Side-chain replacements in a minibinder against ribosomal protein eL31

The target was large ribosomal subunit protein eL31 from the TACK group: MSEEKEKSKSEEEKAVKAEAKKEIVEERIYTVPLSRAWIMPVTKRAPRAIRILKAFIKRHMKADEGSIVISNEVNEEIWSRGIEKPPRKIRVKAAKDKDGIVTVYLAEGD

The starting binder was an 81-residue helical protein: PSPLERRLEHLRRRDPDSYRDLRQLFRDNPREYERIKNSPLMAMYLTMYYRIARRLFPGLSLQEKFEKAVYYMEESVAEHQ

The site combined two target surfaces. A helix presented Ala15, Val16 and Ala20 among Glu12, Glu13, Lys17, Glu19 and Glu23, while neighbouring strands and loops contributed Gly66 to Asn72, Asp97, Asp99, Ile101, Thr103 and Tyr105. All structures and binding outcomes were computed, and none was measured. Each design was built from the best so far, called the current lead.

The first design, S39T+P40V, replaced binder Ser39, which grazed target Asn72, and Pro40, which lay against target Val69 and Ser71. The predicted hold tightened, and this became the current lead. Thr39 remained marginal, while Val40 kept the packing and added a backbone hydrogen bond to Asn72, possibly because valine has the amide hydrogen that proline lacks.

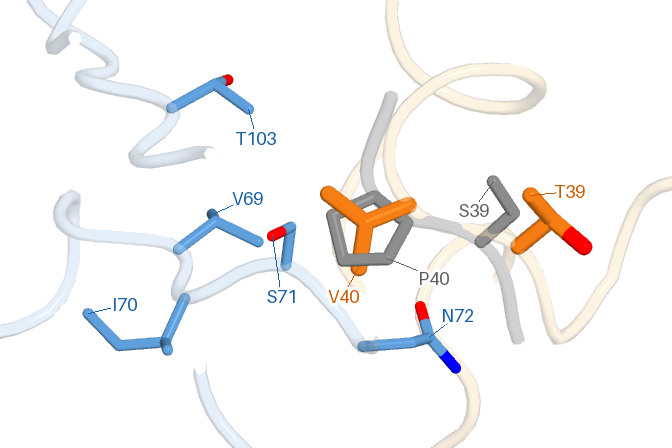
S39T+P40V near target Val69, Ser71 and Asn72, with old side chains gray, new ones orange and target residues blue. Throughout, dashed lines are the polar contacts of just the one model drawn; some don't hold up in repeat predictions, and the text doesn't count them.

R7E+R14K altered binder helix 1, where Arg7 met target Asp97, Ile101 and Thr103, and Arg14 met target Asp99. The modelled association weakened greatly. Lys14 paired with both aspartates, but Glu7 disengaged, the binder shifted, and its Arg51 lost Asp99. Repulsion between Glu7 and Asp97 was a plausible cause.

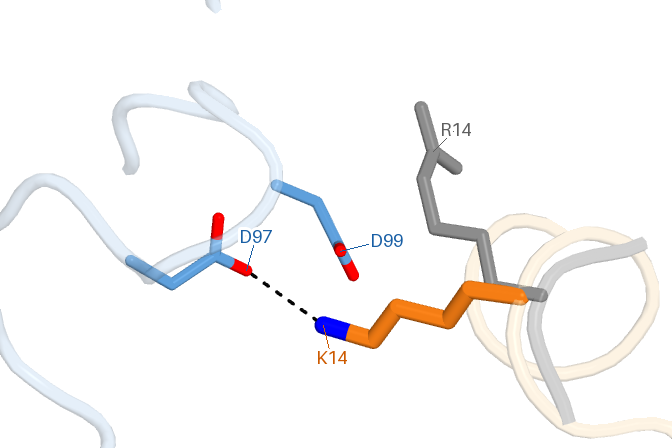
R14K near target Asp97 and Asp99, with the old binder overlaid on the new pose.

L41I+R51E+R55M+L56P changed helix 4 residues touching, respectively, target Tyr105, Asp99, the Glu19/Glu23 pair and the Val16 patch. Predicted binding was far looser, with no reliable placement. Removing two cations from an acidic surface probably hurt, and proline may have distorted the helix.

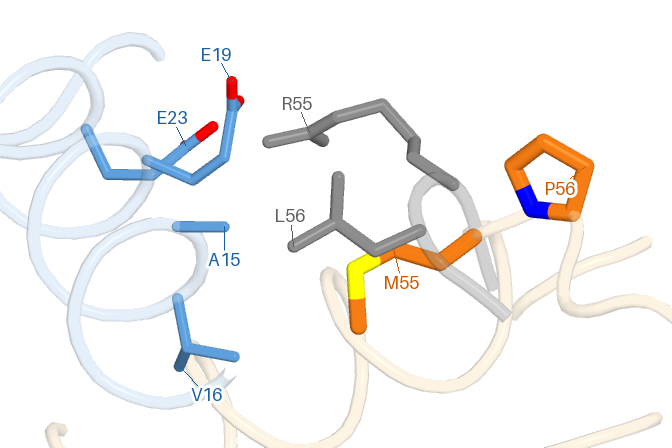
R55M+L56P overlaid on the lead's pose, near target Val16, Glu19 and Glu23.

L41F+R55H replaced the leucine against target Tyr105 and the arginine bridging target Glu19 and Glu23. This design was predicted to be the weaker binder. Phe41 still met Tyr105, but His55 merely rested against Glu19, suggesting that a shorter, mostly neutral side chain could not sustain the salt bridges.

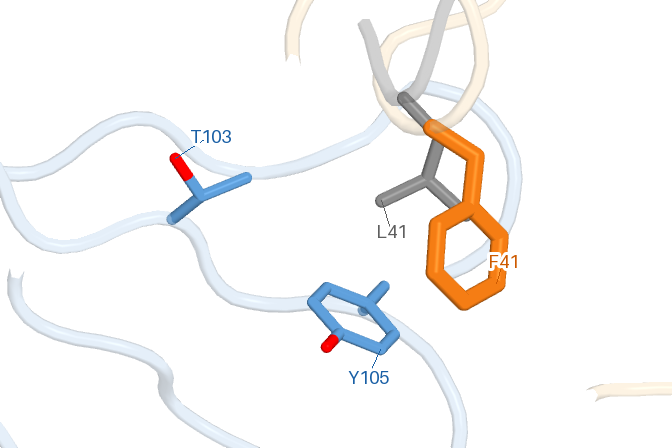
L41F near target Thr103 and Tyr105.

H10R+V40A+E75Q+H80D changed residues contacting, in order, target Ile101, the Val69 to Asn72 stretch, Lys17 and Tyr105. The modelled interface was less stable. Binder Arg10 gained a hydrogen bond to the target Gly66 backbone, and Asp80 a salt bridge to target Lys93. These gains were perhaps outweighed by neutral Gln75 losing the Lys17 bridge, although Ala40 also lost contacts.

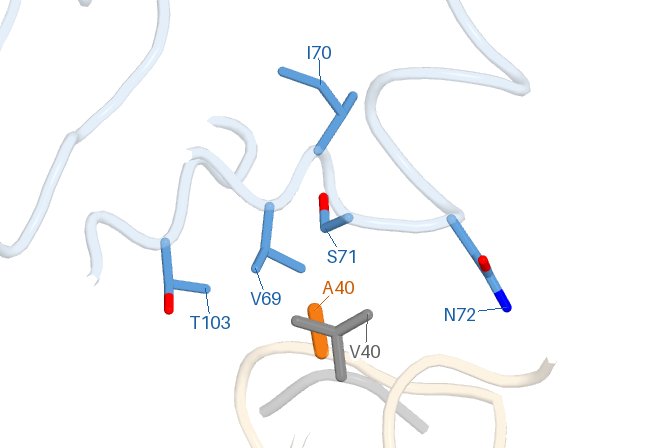
V40A near target Val69, Ser71 and Asn72.

N38D+L41I+F57Y involved binder Asn38, hydrogen-bonded to target Asn72, Leu41 on target Tyr105, and Phe57 against target Glu12 and Val16. Predicted recognition was far poorer than in the current lead. Asp38 and Ile41 kept their contacts, but Tyr57 left Val16. Lost hydrophobic packing and added negative charge may both have contributed.

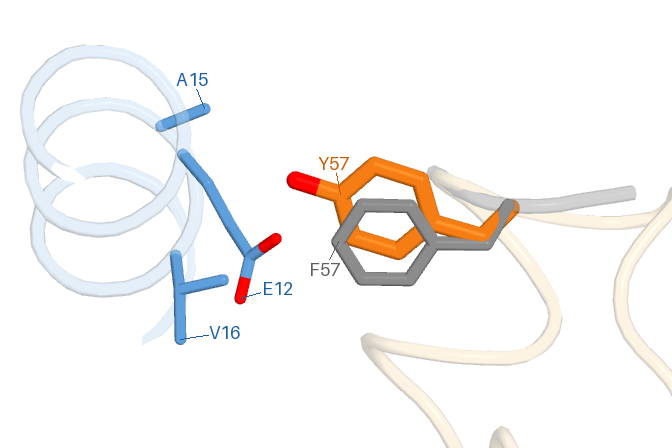
F57Y near target Glu12, Ala15 and Val16.

R14T+Y71R+E75A+H80E replaced the respective partners of target Asp99, Glu13, Lys17 and Tyr105. The computed hold was far looser, and the binder's position became uncertain. Alanine could not have maintained the Lys17 salt bridge, which offered one possible explanation.

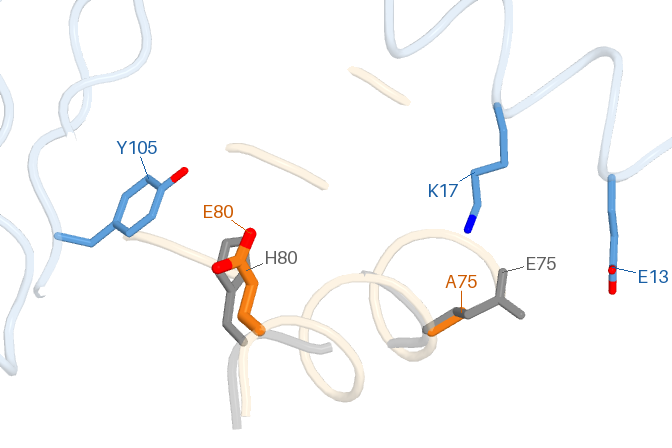
E75A+H80E overlaid on the lead's pose, near target Glu13, Lys17 and Tyr105.

R7F+V40T+Y71D removed the arginine paired with target Asp97, the valine on target Val69 and Ser71, and the tyrosine hydrogen-bonded to target Glu13. The predicted association was essentially unaltered, and the current lead was retained. Phe7 lay against Val69, Thr40 hydrogen-bonded to target Asn72, and Asp71 made no lasting contact. New contacts from binder Arg6 to target Ile68 and Val69 may have offset the losses.

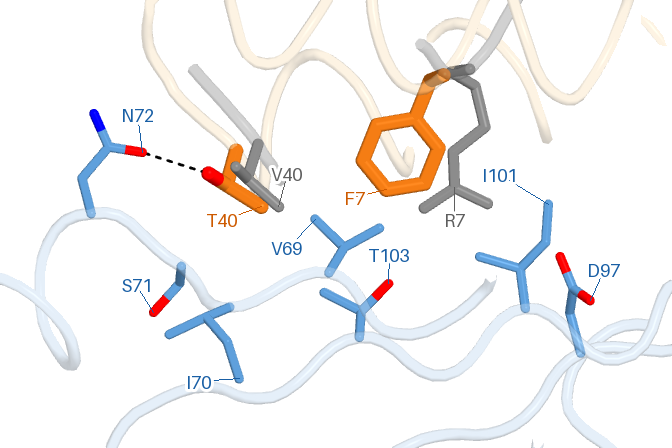
R7F+V40T near target Val69, Asn72, Asp97 and Ile101.

L41Y+R51P+K68Q+Y72Q changed the partners of target Tyr105 and Asp99, along with two helix 5 residues holding target Glu12. It produced far looser predicted binding and no dependable arrangement. Proline within a helix, lost positive charge and removal of the Tyr72 ring from target Val16 were all plausible causes.

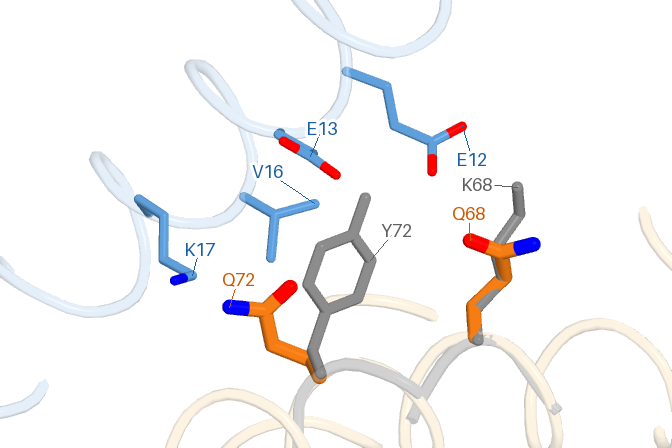
K68Q+Y72Q overlaid on the lead's pose, near target Glu12, Glu13 and Val16.

H10N+V40I+R55I+K68T altered residues resting on target Ile101 and Val69, and those bridging to target Glu19, Glu23 and Glu12. This was expected to be much the weaker binder. Its contacts could not be assigned, but isoleucine and threonine presumably left those glutamates without countercharges.

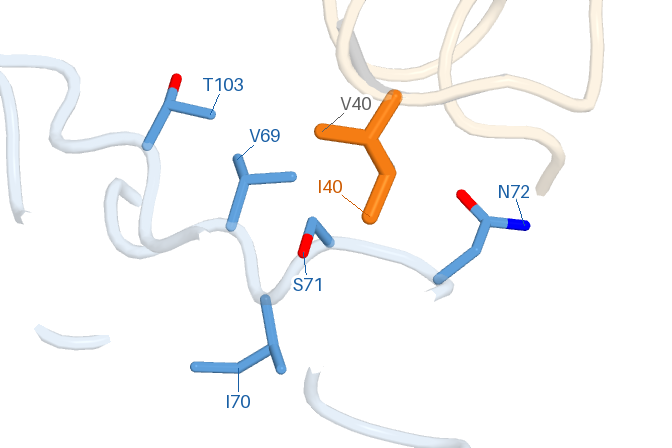
V40I overlaid on the lead's pose, near target Val69, Ser71 and Asn72.

R7E+H10F+R55W+Y71F replaced residues contacting target Asp97, Ile101, Glu19/Glu23 and Glu13, respectively. The computed interface was far less stable and had no well-defined geometry. Exchanging two arginines for an acid and a bulky ring probably suited the acidic site poorly.

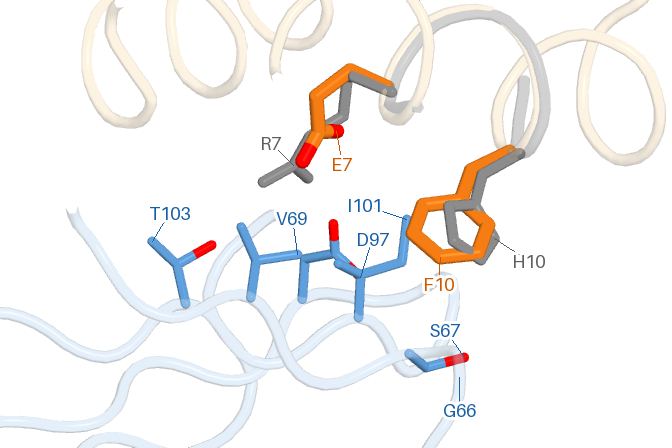
R7E+H10F overlaid on the lead's pose, near target Ser67, Asp97 and Ile101.

R14K+V40A+R55K+Y72R changed the partners of target Asp99, Ser71 and Glu19/Glu23, and the tyrosine spanning target Glu12, Glu13 and Val16. Predicted recognition was far poorer, and no trustworthy complex emerged. Since positive charge increased, side-chain shape and reach seemed to matter as well.

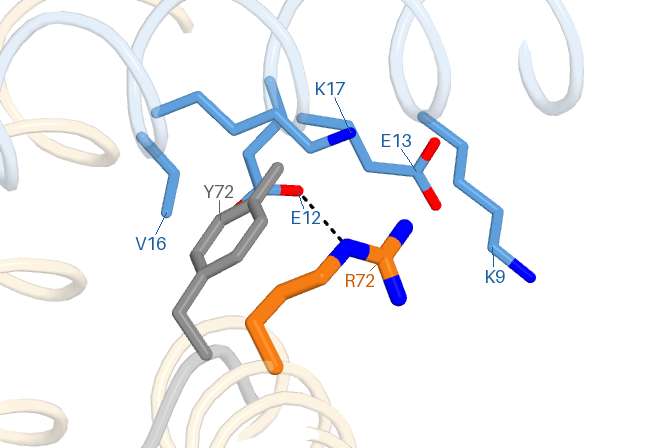
Y72R near target Glu12, Glu13, Val16 and Lys17.

L56V+E75R+E79H replaced the leucine on target Ala15, Val16 and Glu19, and both glutamates paired with target Lys17. The modelled hold loosened greatly, leaving the binding mode unresolved. Lys17 would have lost its acidic partners and may have repelled binder Arg75.

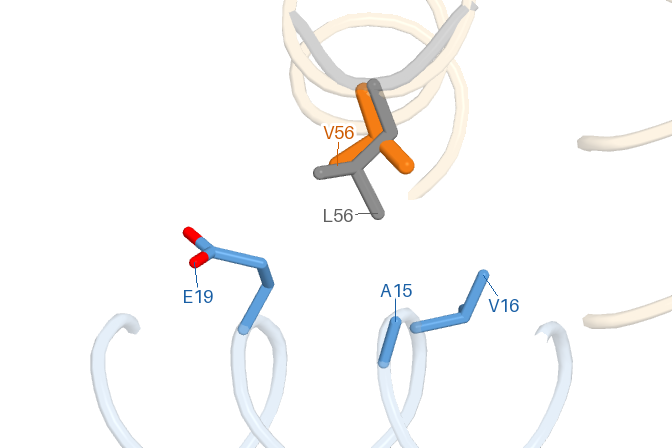
L56V overlaid on the lead's pose, near target Ala15, Val16 and Glu19.

R51A+E75K+E79D changed the same glutamates and the arginine paired with target Asp99. The predicted association weakened sharply, again without a credible placement. Charge reversal and a shorter acid beside target Lys17 may have compounded the loss of the Asp99 bridge.

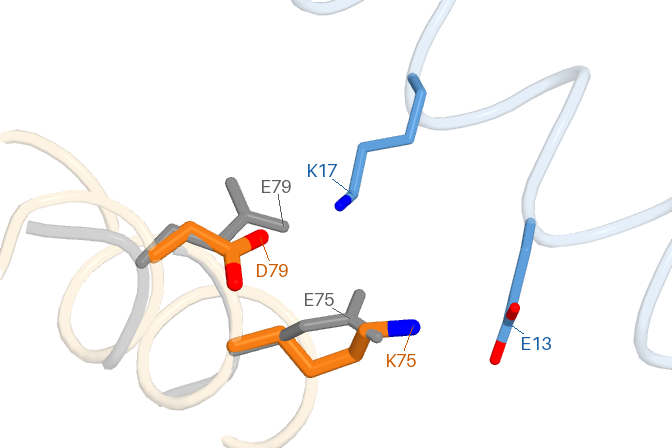
E75K+E79D overlaid on the lead's pose, near target Glu13 and Lys17.

L41M+R51L+Y71F replaced residues contacting target Tyr105, Asp99 and Glu13, respectively. It produced looser computed binding. Met41 stayed on Tyr105, but Leu51 and Phe71 made no persistent contacts, probably because they lacked the original charge and hydroxyl. A new salt bridge from binder Arg14 to target Glu23 apparently did not compensate.

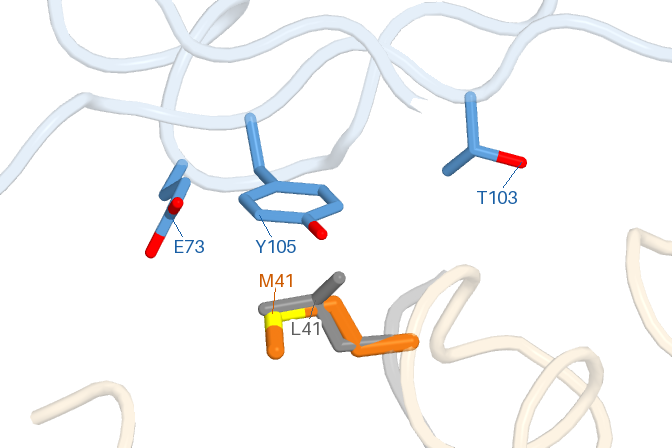
L41M near target Glu73, Thr103 and Tyr105.

V40A+L41I+L56K+H80S changed the valine beside target Ser71, both residues on target Tyr105, and the leucine over target Ala15, Val16 and Glu19. This was predicted to be the stronger binder and became the current lead. Ala40 formed a backbone hydrogen bond with Ser71, Ile41 kept Tyr105, Lys56 lay along Ala15 and Glu19, and Ser80 disengaged. Binder Pro3 also reached Ser71, and binder Asn38 paired backbone to backbone with target Asn72. Closer backbone approach and a cation near Glu19 may have helped, but V40A and L41I had both appeared in poorer designs, and no single replacement could be credited.

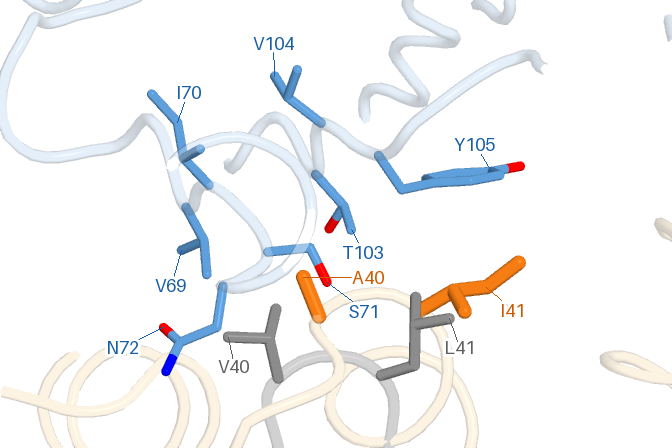
V40A+L41I near target Ser71, Asn72 and Tyr105.

Y45R+Y72F replaced binder Tyr45, resting on target Ile24, and Tyr72, hydrogen-bonded to target Glu12. The modelled interface was far less stable. Arg45 traded Ile24 for a salt bridge with target Glu27, and binder Met48 also lost Ile24. Phe72 kept its packing but not the hydrogen bond. The new ion pair seemingly could not repay these losses.

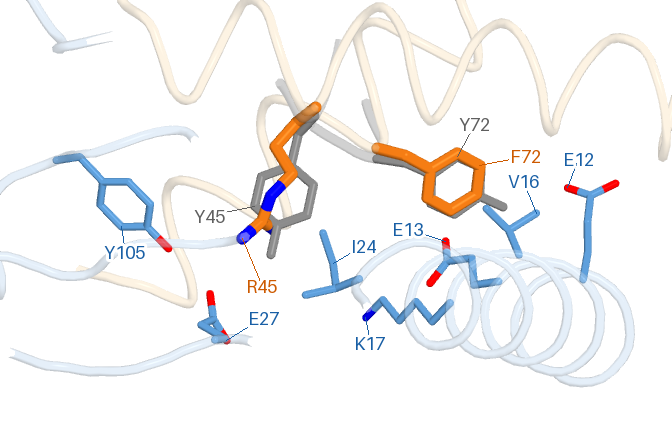
Y45R+Y72F near target Glu12, Val16, Ile24 and Glu27.

R6Q+R14T+D28E changed binder Arg6, close to target Lys54, Arg14, paired with target Asp99, and Asp28, which had no regular target partner. Predicted recognition improved, and the replacements were kept. Gln6 settled against target Val69, Thr14 still touched Asp99, and Glu28 stayed unengaged. Relief of repulsion from Lys54 may have outweighed the lost salt bridge.

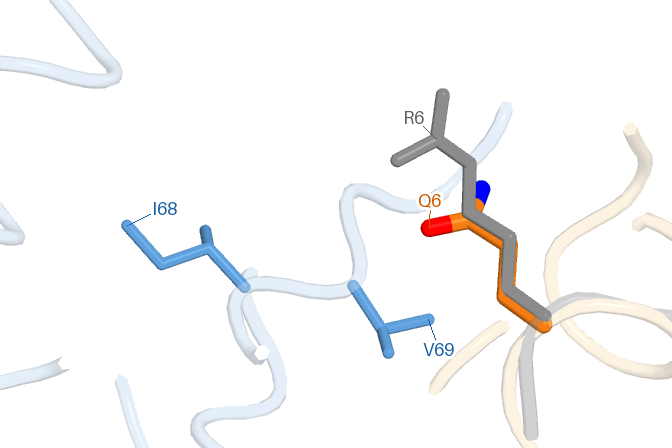
R6Q near target Ile68 and Val69.

This last design was the best overall, with far stronger predicted binding than the start. It carried R6Q+R14T+D28E+S39T+P40A+L41I+L56K+H80S, giving the sequence: PSPLEQRLEHLRRTDPDSYRDLRQLFRENPREYERIKNTAIMAMYLTMYYRIARRKFPGLSLQEKFEKAVYYMEESVAESQ

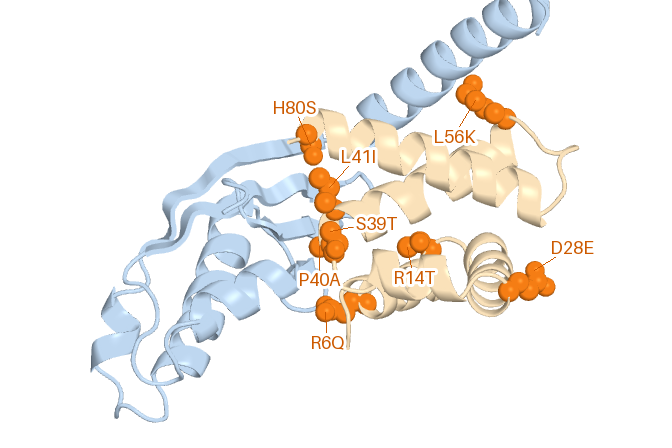
The final complex, with the target pale blue, the binder pale orange and side chains differing from the start as orange spheres.

Because replacements always came in groups, positional preferences remained inferences. Along the target helix, the predictions favored a hydrophobic centre, with binder Tyr45, Met48, Tyr49, Ile52 and Phe57 covering target Val16, Ala20 and Ile24, and binder Tyr72 supplying both a ring and a hydroxyl. Around it they favored long, complementary charges: binder Arg51, Arg55 and Lys68 facing target Asp99, Glu19 and Glu12, and binder Glu75 and Glu79 facing target Lys17.

On the strands and loops, the favored combination had backbone hydrogen bonds from binder positions 38 and 40 to target Asn72 and Ser71, an aliphatic residue at 41 against target Tyr105, and a neutral residue at 6. The predictions disfavored designs that put an acid at binder position 7, a cation at 75 or proline within helix 4, or that gave up the binder's Arg51, Arg55 or Tyr72.